Designing a minibinder against a chalcone isomerase domain-containing protein

The target is a chalcone isomerase domain-containing protein from Sphaerotilaceae.

Target sequence: MPGLLVLPAHAQRKRPAEVPEALRLQSEAQMRFFGLRIYDIRLWVSEHVNADNWSRQTLALELEYARSLSGREIAKRSLVEMRRQAEISEEKAQRWLAEMEAAFPDVKAGDRISGLFEPGRGVQFFVNSQPRRQIADAEFARLFSGIWLATQSSEPGMREQLLKRPADSSQARGEHRGPSSRG

Starting binder: MDEEEERRRYRRFQRAFDRALRRIFRLAEREGIEVDVDELIQAAFAVMTDAMELAYRRRRRRRR

Structure prediction before any mutation:
Amino acid sequence: MPGLLVLPAHAQRKRPAEVPEALRLQSEAQMRFFGLRIYDIRLWVSEHVNADNWSRQTLALELEYARSLSGREIAKRSLVEMRRQAEISEEKAQRWLAEMEAAFPDVKAGDRISGLFEPGRGVQFFVNSQPRRQIADAEFARLFSGIWLATQSSEPGMREQLLKRPADSSQARGEHRGPSSRG
Amino acid sequence: MDEEEERRRYRRFQRAFDRALRRIFRLAEREGIEVDVDELIQAAFAVMTDAMELAYRRRRRRRR
């Protein structure tokens, strides 16, 4: 029984309206802070996304919040997380922060913010399935999706969960295993 | 600084931050101060974000 390929949860999860029919659910993970769940995140892909190809594929990241957060704090945190991946000039940072503050509302438990990322082009943000803001900037889209998917992620366990291979229980080897520290 | 060392330092900071928050929460409980969990999380999230931003600015200044 445990060795059978089982995809019941994410294979059965209902597609939100903003996720194109061509994309399929690959994985889910949770963001936790101080031991408490902040949001669930779902990764929707056209083909399996891994550490080597994530920035070159159309994909959607769907975040479902479990707690209230201000949109301003979401935007500030996103910029800080993007700066883990690359140097971002103060001028660009101010511009991107303003775009994100316009894109992200205050959220409550149950609210969803999704991004549909098109490599080389940009990202379309949705709030509760309604189009909210498009940022036609390929660098922004890469660094923003990289918050969760890049090697520099501040949450490597969440990244590993998002990038793990499809449920093939006979292949439970750690082919994408990054270093794990006790600290 | 390589990515592994940066990640390890970030985790140490997260643990220290978590310990500080637990102390504050225990103090509020001892003093009978009612705490809204969502407000506490939002405040702690903001403080952590500010601390990370300050760390980035200090590293950038040092490189210059």
């Amino acid at each position: 029984m445990p060795g059978l390929l089982v995809l019941p949860a994410h294979a059965q999860r209902k597609r939100p309206a903003e996720v194109p029919e061509a994309l399929r659910l690959q994985s889910e993970a949770q963001m936790r802070f101080f031991g408490l769940r902040i949001y669930d995140i779902r990764l929707w892909v056209s083909e399996h996304v891994n550490a080597d190809n994530w920035s070159r594929q159309t994909l959607a990241l769907e975040l479902e919040y479990a707690r209230s957060l201000s949109g301003r704090e979401i935007a500030k945190r996103s910029l800080v997380e993007m700066r883990r991946q690359a140097e971002i000039s103060e001028e660009k940072a101010q511009r991107w922060l303003a775009e994100m503050e316009a894109a992200f509302p205050d959220v409550k438990a149950g609210d969803r913010i999704s991004g549909l990322f098109e490599p080389g082009r940009g990202v379309q943000f949705f709030v509760n399935s309604q189009p909210r803001r498009q940022i036609a900037d390929a660098e922004f889209a890469r660094l923003f999706s990289g918050i969760w998917l890049a090697t520099q992620s501040s949450e490597p366990g969440m990244r590993e969960q998002l990038l793990k291979r499809p449920a093939d229980s006979s292949q439970a080897r750690g082919e994408h295993r990054g270093p794990s520290s006790r600290g | 600084m390589d990515e592994e060392e940066e990640r390890r330092r970030y985790r140490r900071f997260q643990r220290a931050f978590d310990r500080a928050l637990r102390r504050i929460f225990r103090l509020a409980e001892r003093e009978g101060i009612e705490v809204d969990v969502d407000e506490l999380i939002q405040a702690a999230f903001a403080v952590m974000t500010d601390a990370m931003e300050l760390a980035y600015r200090r590293r950038r200044r040092r490189r210059r």

All structures and binding outcomes here are computed by a model, not measured.

Q: What do E3L, R7N and F45L do to the starting binder?

A: Predicted binding is improved. In the binder's first helix, Leu3 reaches target Gln152, and Asn7 hydrogen-bonds to target Arg84, a residue that an arginine would tend to repel. In the second helix, Phe45 lies against target Leu69, Glu73 and Arg77, whereas Leu45 meets target Phe33. Any of these could contribute. All three substitutions enter the template, the best design so far, on which each new step builds.

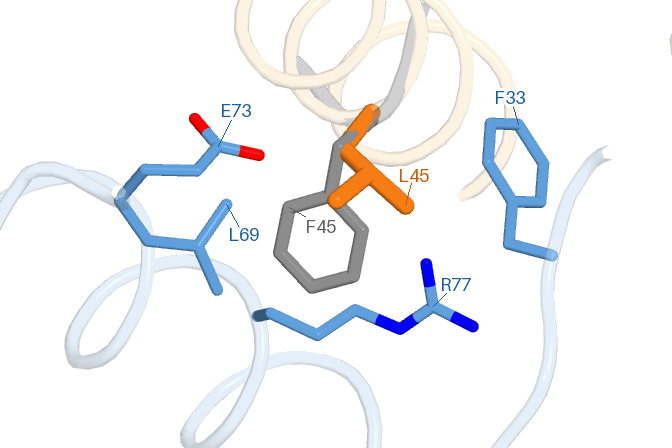
F45L near target Phe33, Leu69, Glu73 and Arg77, with the old side chain gray, the new one orange and target residues blue. The close-ups each come from a single predicted structure, whose polar contacts are dashed; the text goes by what most predictions agree on, which may be fewer bonds.

Q: How does the template respond to M48F and R59W?

A: It becomes less likely to bind, by the model, so both are dropped. Phe48 packs against target Phe33, but binder Thr49 loses its hydrogen bond to target Glu73, and binder Met52 leaves target Val80. Position 59 makes no lasting contact either way. The rigid ring at 48 may disturb its neighbours on the second helix.

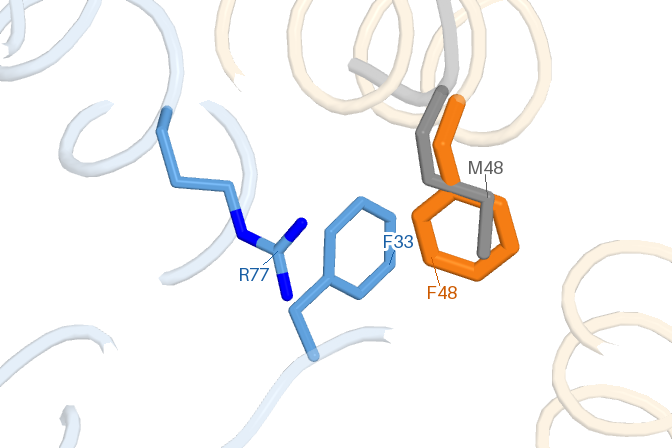
M48F beside target Phe33 and Arg77.

Q: What follows from R11Y and L21M, both in the first helix?

A: The model makes this design more likely to bind, and both are kept. Arg11 only grazes target Pro156, while Tyr11 rests on Ser154 in the same loop. Met21 retains leucine's contact with target Phe34 but gives up Phe33. Binder Asn7 now bonds to the backbone of target Arg84, and binder Gln14 to target Arg77. The tyrosine ring may help seat the helix.

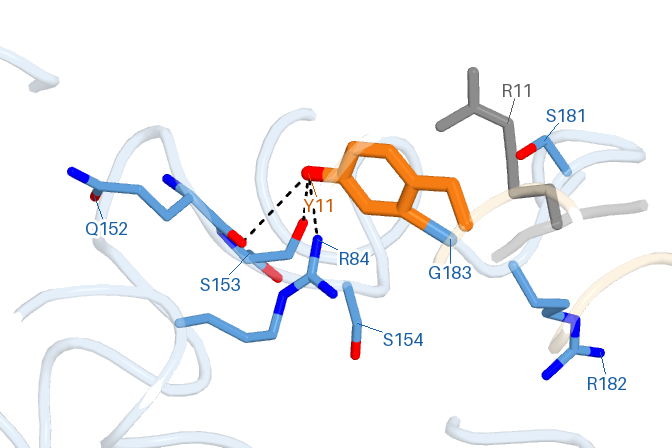
R11Y among target residues including Arg84, Gln152 and Ser154.

Q: What happens with L3N, near the binder's N-terminus?

A: Predicted binding is reduced, and Leu3 stays. In the template it packs against target Arg84, whose long side chain offers some nonpolar surface. Polar Asn3 finds no steady partner, and binder Asn7 and Tyr11 lose contacts too. Leucine probably holds this end of the helix down.

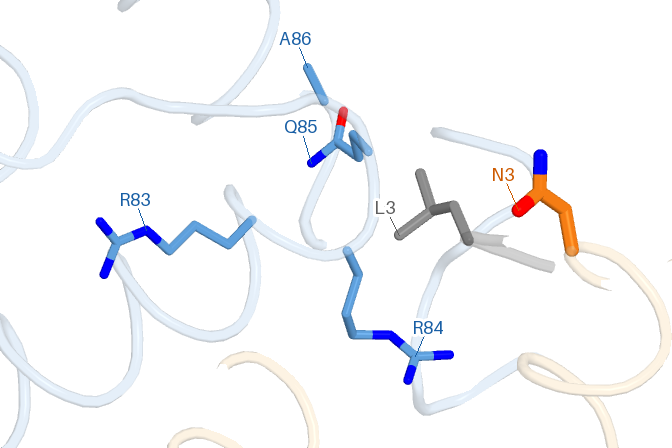
L3N near target Arg83, Arg84, Gln85 and Ala86.

Q: And if the next step is D18I?

A: Predicted binding is essentially unchanged, so the template keeps Asp18. Both residues lie against target Phe33 and Phe34, but only aspartate hydrogen-bonds to the Phe34 backbone. A more hydrophobic surface may make up for that lost bond.

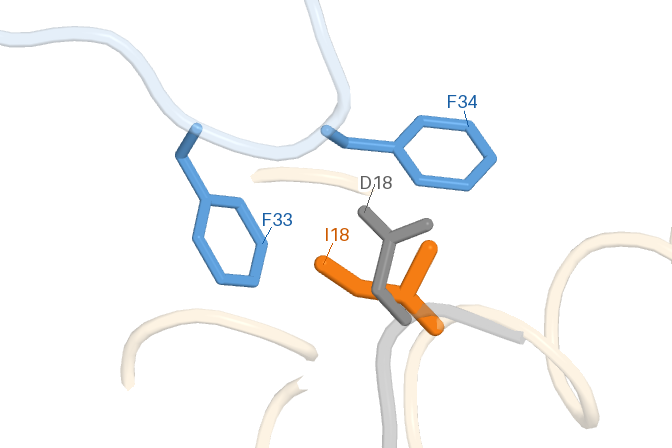
D18I beside target Phe33 and Phe34, with the old binder overlaid on the new pose.

Q: What is the effect of Y56V, late in the second helix?

A: The binder is less likely to bind, by the model, and Tyr56 is retained. Its ring lies against target Arg83, a common pairing for an aromatic side chain. Valine makes no stable contact, presumably because it is too short.

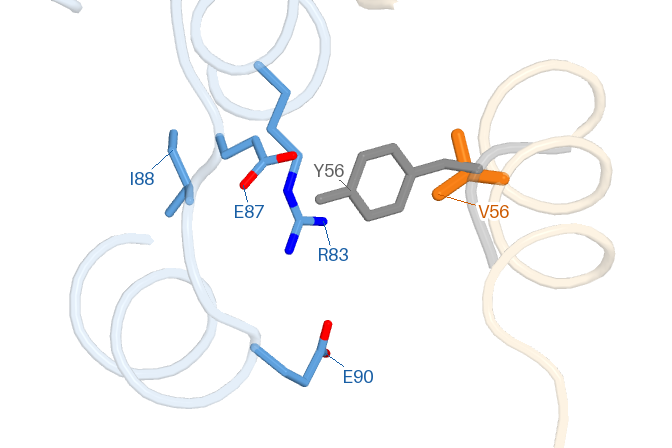
Y56V near target Arg83, Glu87, Ile88 and Glu90.

Q: How do Q14I, F17Q and I41Y fare together?

A: Predicted binding is sharply reduced, and none is kept. Ile14 cannot make glutamine's hydrogen bond to target Arg77, and Gln17 loses phenylalanine's light touch on target Phe33. Ile41 sits among target Phe34, Leu36, Ile38 and Arg67, while the larger Tyr41 meets Phe33, Ile38 and Leu69. Crowding and lost contacts are both plausible causes.

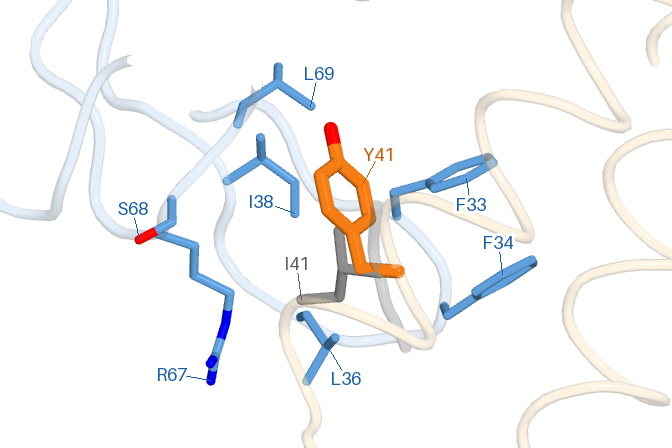
I41Y among target residues including Phe33, Phe34, Leu36, Ile38 and Leu69.

Q: What about pairing Y11Q with D18I?

A: This pair reduces predicted binding and is set aside. Ile18 again covers target Phe33 and Phe34 without the backbone bond. Gln11 gives up tyrosine's packing on target Ser154 and just brushes Pro156. Since D18I alone is neutral on this template, losing the ring at 11 is the likelier cause.

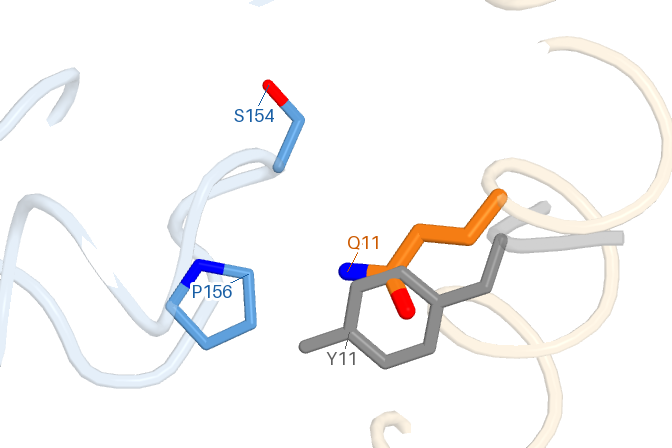
Y11Q near target Ser154 and Pro156, with the old binder overlaid on the new pose.

Q: Where do V37A and L45T, in the second helix, lead?

A: Predicted binding stays about the same, as does the template. Ala37, like valine, only skims target Leu36 and Arg67. Thr45 loses most of leucine's contact with target Phe33, which suggests that this contact is dispensable.

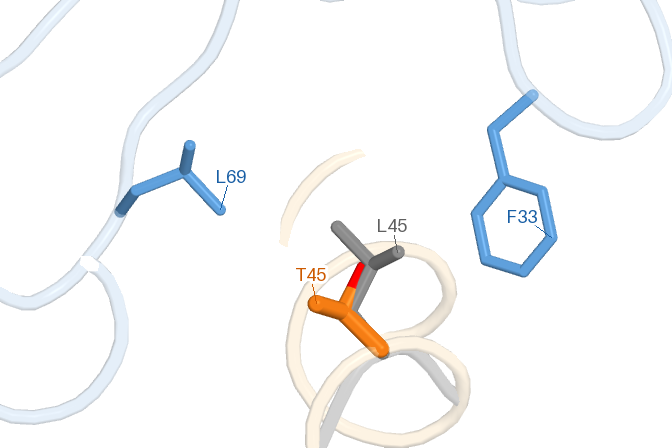
L45T near target Phe33 and Leu69.

Q: What does I41V do on its own?

A: It improves predicted binding and joins the template. Valine, one carbon smaller, still meets target Phe34 and Ile38 but lets go of Leu36 and Arg67, while binder Leu45 leaves target Phe33. Lost contacts do not explain a gain. A smaller residue may simply fit this hydrophobic patch more easily, which would also agree with the drop in the step containing Tyr41.

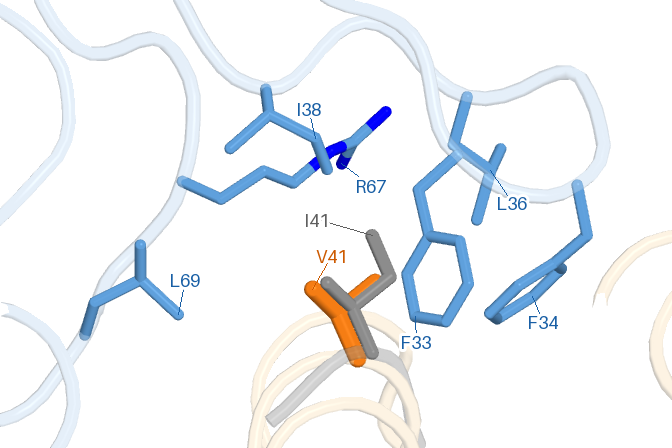
I41V among target Phe33, Phe34, Leu36, Ile38, Arg67 and Leu69.

Q: How does L40F, one position earlier, turn out?

A: By the model, binding is less likely, so Leu40 remains. Either side chain packs on target Phe34. The differences appear farther away, where binder Leu3 leaves target Arg84 and Gln85, and binder Asn7 trades its bond to the Arg84 backbone for one to the side chain. The local contacts offer no explanation.

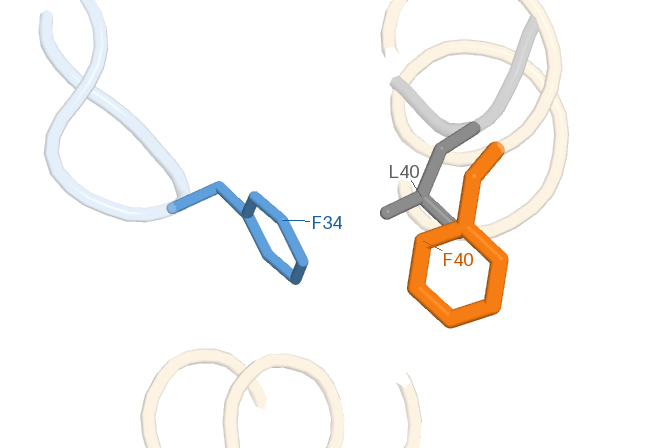
L40F beside target Phe34.

Q: What comes of Y10A and R22G in the first helix?

A: Predicted binding is improved, and the template takes both. Position 10 hardly touches target Arg84 before or after. Gly22 gives up most of arginine's contact with target Phe34, while binder Ala44 gains contact with that ring. Removing bulk may let Phe34 settle between the helices, though neither substitution is tested alone.

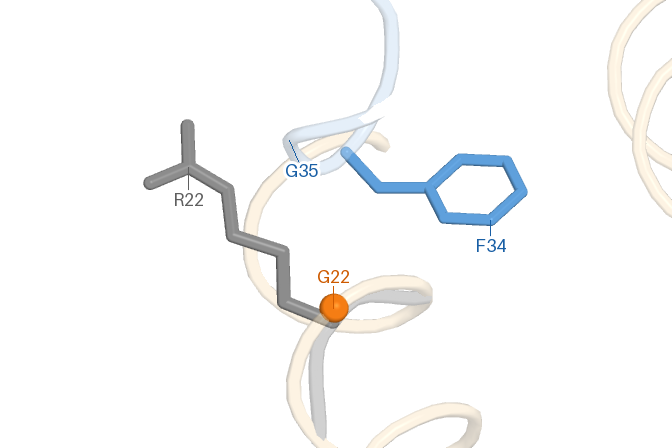
R22G near target Phe34 and Gly35.

Q: How does the model judge D38S with A44K?

A: The design is far less likely to bind, and both are discarded. Asp38 lies against target Arg67 and hydrogen-bonds to Ser68, whereas Ser38 scarcely reaches either. Lys44 still touches target Phe33 and Phe34, but brings length and charge to a spot filled by alanine, and binder Phe17 loses Phe33. Either substitution could account for the drop.

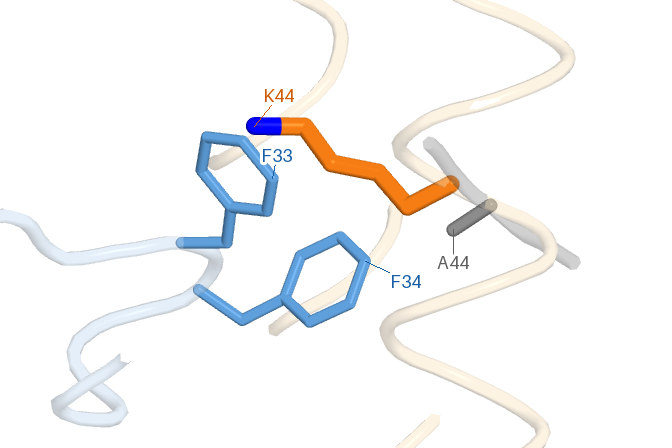
A44K beside target Phe33 and Phe34.

Q: What is the result of N7D and M52I?

A: Predicted binding falls steeply, so the template stands. Asn7 packs against target Arg84 and hydrogen-bonds to it, including to its backbone. Asp7 nearly loses touch despite its complementary charge, and binder Leu3 comes off Arg84 too. Ile52 keeps methionine's contact with target Val80. Suspicion falls on aspartate, whose side chain cannot donate a hydrogen bond as asparagine's can, although M52I may contribute.

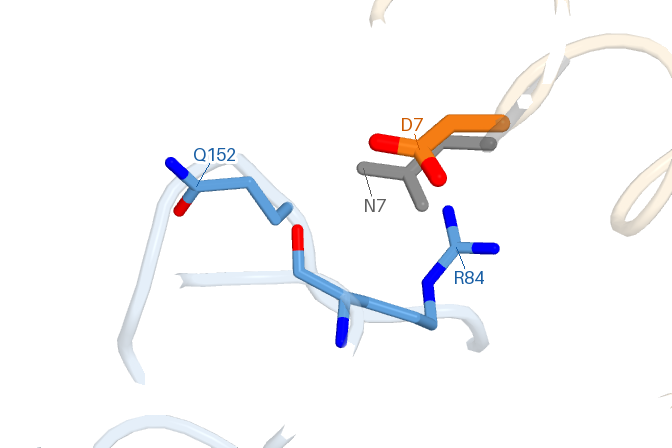
N7D near target Arg84 and Gln152.

Q: What happens when Q42N and T49N go into the second helix?

A: Predicted binding barely moves, and neither is adopted. Asn42 keeps glutamine's contacts with target Leu69 and the Ser70 backbone, and adds a bond to the Ser68 backbone, but loses Glu73 and the Ser70 side chain. Asn49 packs on target Lys76 and Arg77 as threonine does, and adds hydrogen bonds to Glu73. The polar gains and losses may balance.

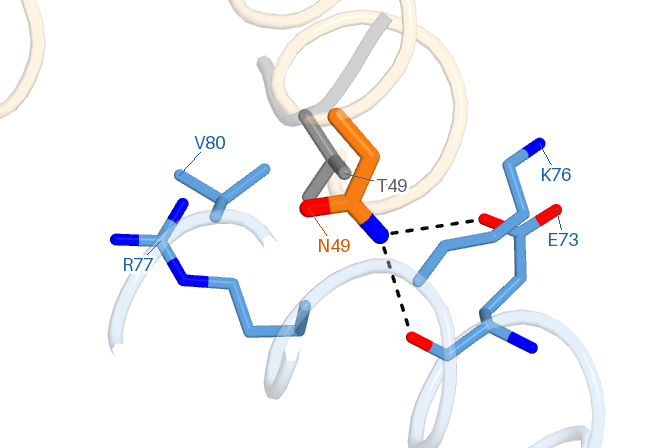
T49N among target Glu73, Lys76, Arg77 and Val80.

Q: What if V37P is combined with L40F?

A: The design is about as likely to bind as the template, which is kept. Pro37 loosens valine's contact with target Leu36 and Arg67, but binder Val41 picks up both. Phe40 stays on target Phe34. Its earlier cost does not show here, perhaps because of the proline or the altered template.

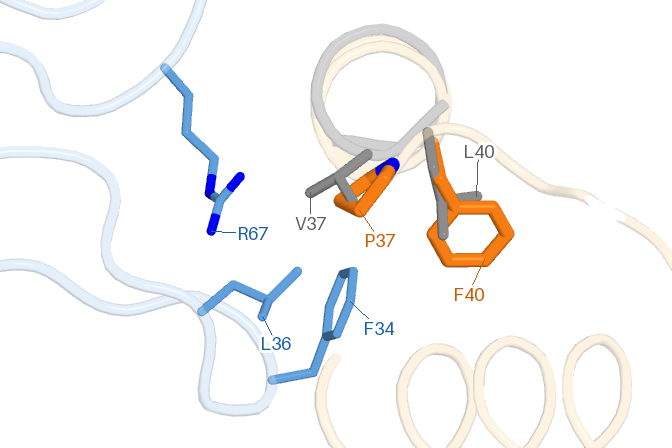
V37P and L40F near target Phe34, Leu36 and Arg67.

Q: And V37P with Q14Y?

A: Predicted binding is effectively unchanged, and neither is carried forward. Gln14 hydrogen-bonds to target Arg77 and Glu155. Tyr14 keeps the Arg77 bond and exchanges the other for packing on Arg77 and Ser154. Pro37 again makes only glancing contact. Position 14 seems to accept a different side chain that can still bond to the arginine.

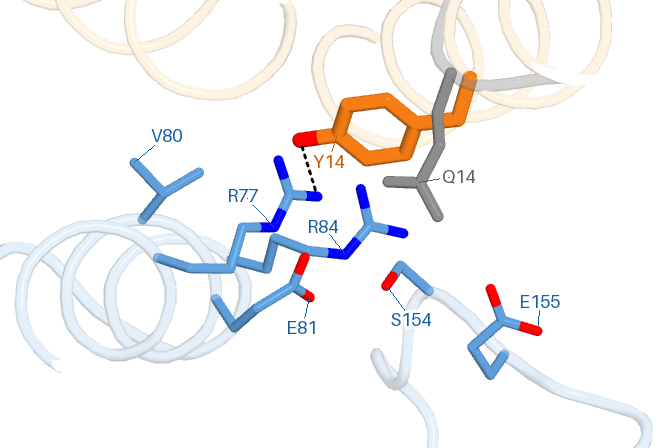
Q14Y among target residues including Arg77, Ser154 and Glu155.

Q: What do D38N, E53F and R57K bring?

A: They reduce predicted binding and are not kept. Asn38 bonds to the backbone of target Ser68 but loses aspartate's contact with Arg67. Phe53 packs on target Val80 as glutamate does, and Lys57 loses arginine's faint contact with target Glu90. Both steps that remove the negative charge at 38 fare worse, though each includes other substitutions.

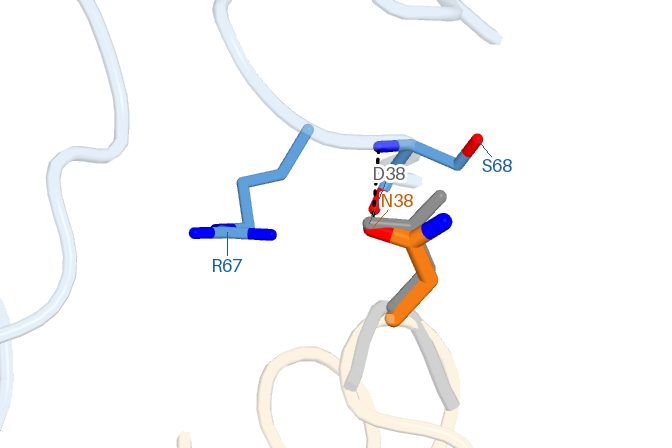
D38N beside target Arg67 and Ser68.

The best design overall carries E3L, R7N, Y10A, R11Y, L21M, R22G, I41V and F45L. By the model it is far more likely to bind than the starting binder, and its interface is predicted with confidence.

Final binder: MDLEEENRRAYRFQRAFDRAMGRIFRLAEREGIEVDVDELVQAALAVMTDAMELAYRRRRRRRR

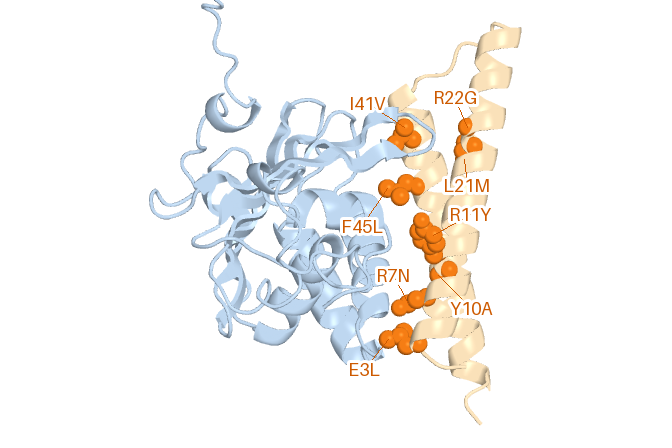
The final complex, with the target pale blue, the binder pale orange and side chains that differ from the start as orange spheres.

The predictions favor a hydrophobic surface around target Phe33, Phe34, Leu36 and Ile38, supplied by binder Phe17, Met21, Phe25, Leu40, Val41, Ala44 and Met48. More bulk is not rewarded here: valine is preferred to isoleucine at 41, and designs with Tyr41, Lys44 or Phe48 fare worse, although each carries other substitutions.

Elsewhere, they favor nonpolar Leu3 and the neutral amide of Asn7 at target Arg84, an aromatic residue at binder position 11 against target Ser154 and Pro156, and another at 56 against target Arg83. They also appear to favor a hydrogen-bonding side chain at binder position 14 for target Arg77, and aspartate at 38 beside target Arg67 and Ser68. Binder positions 18, 37, 42, 45 and 49 tolerate the alternatives tried on the later templates. The changes to avoid, by the model, are asparagine at 3, valine at 56 and, less certainly, glutamine at 11 or a negative charge at 7.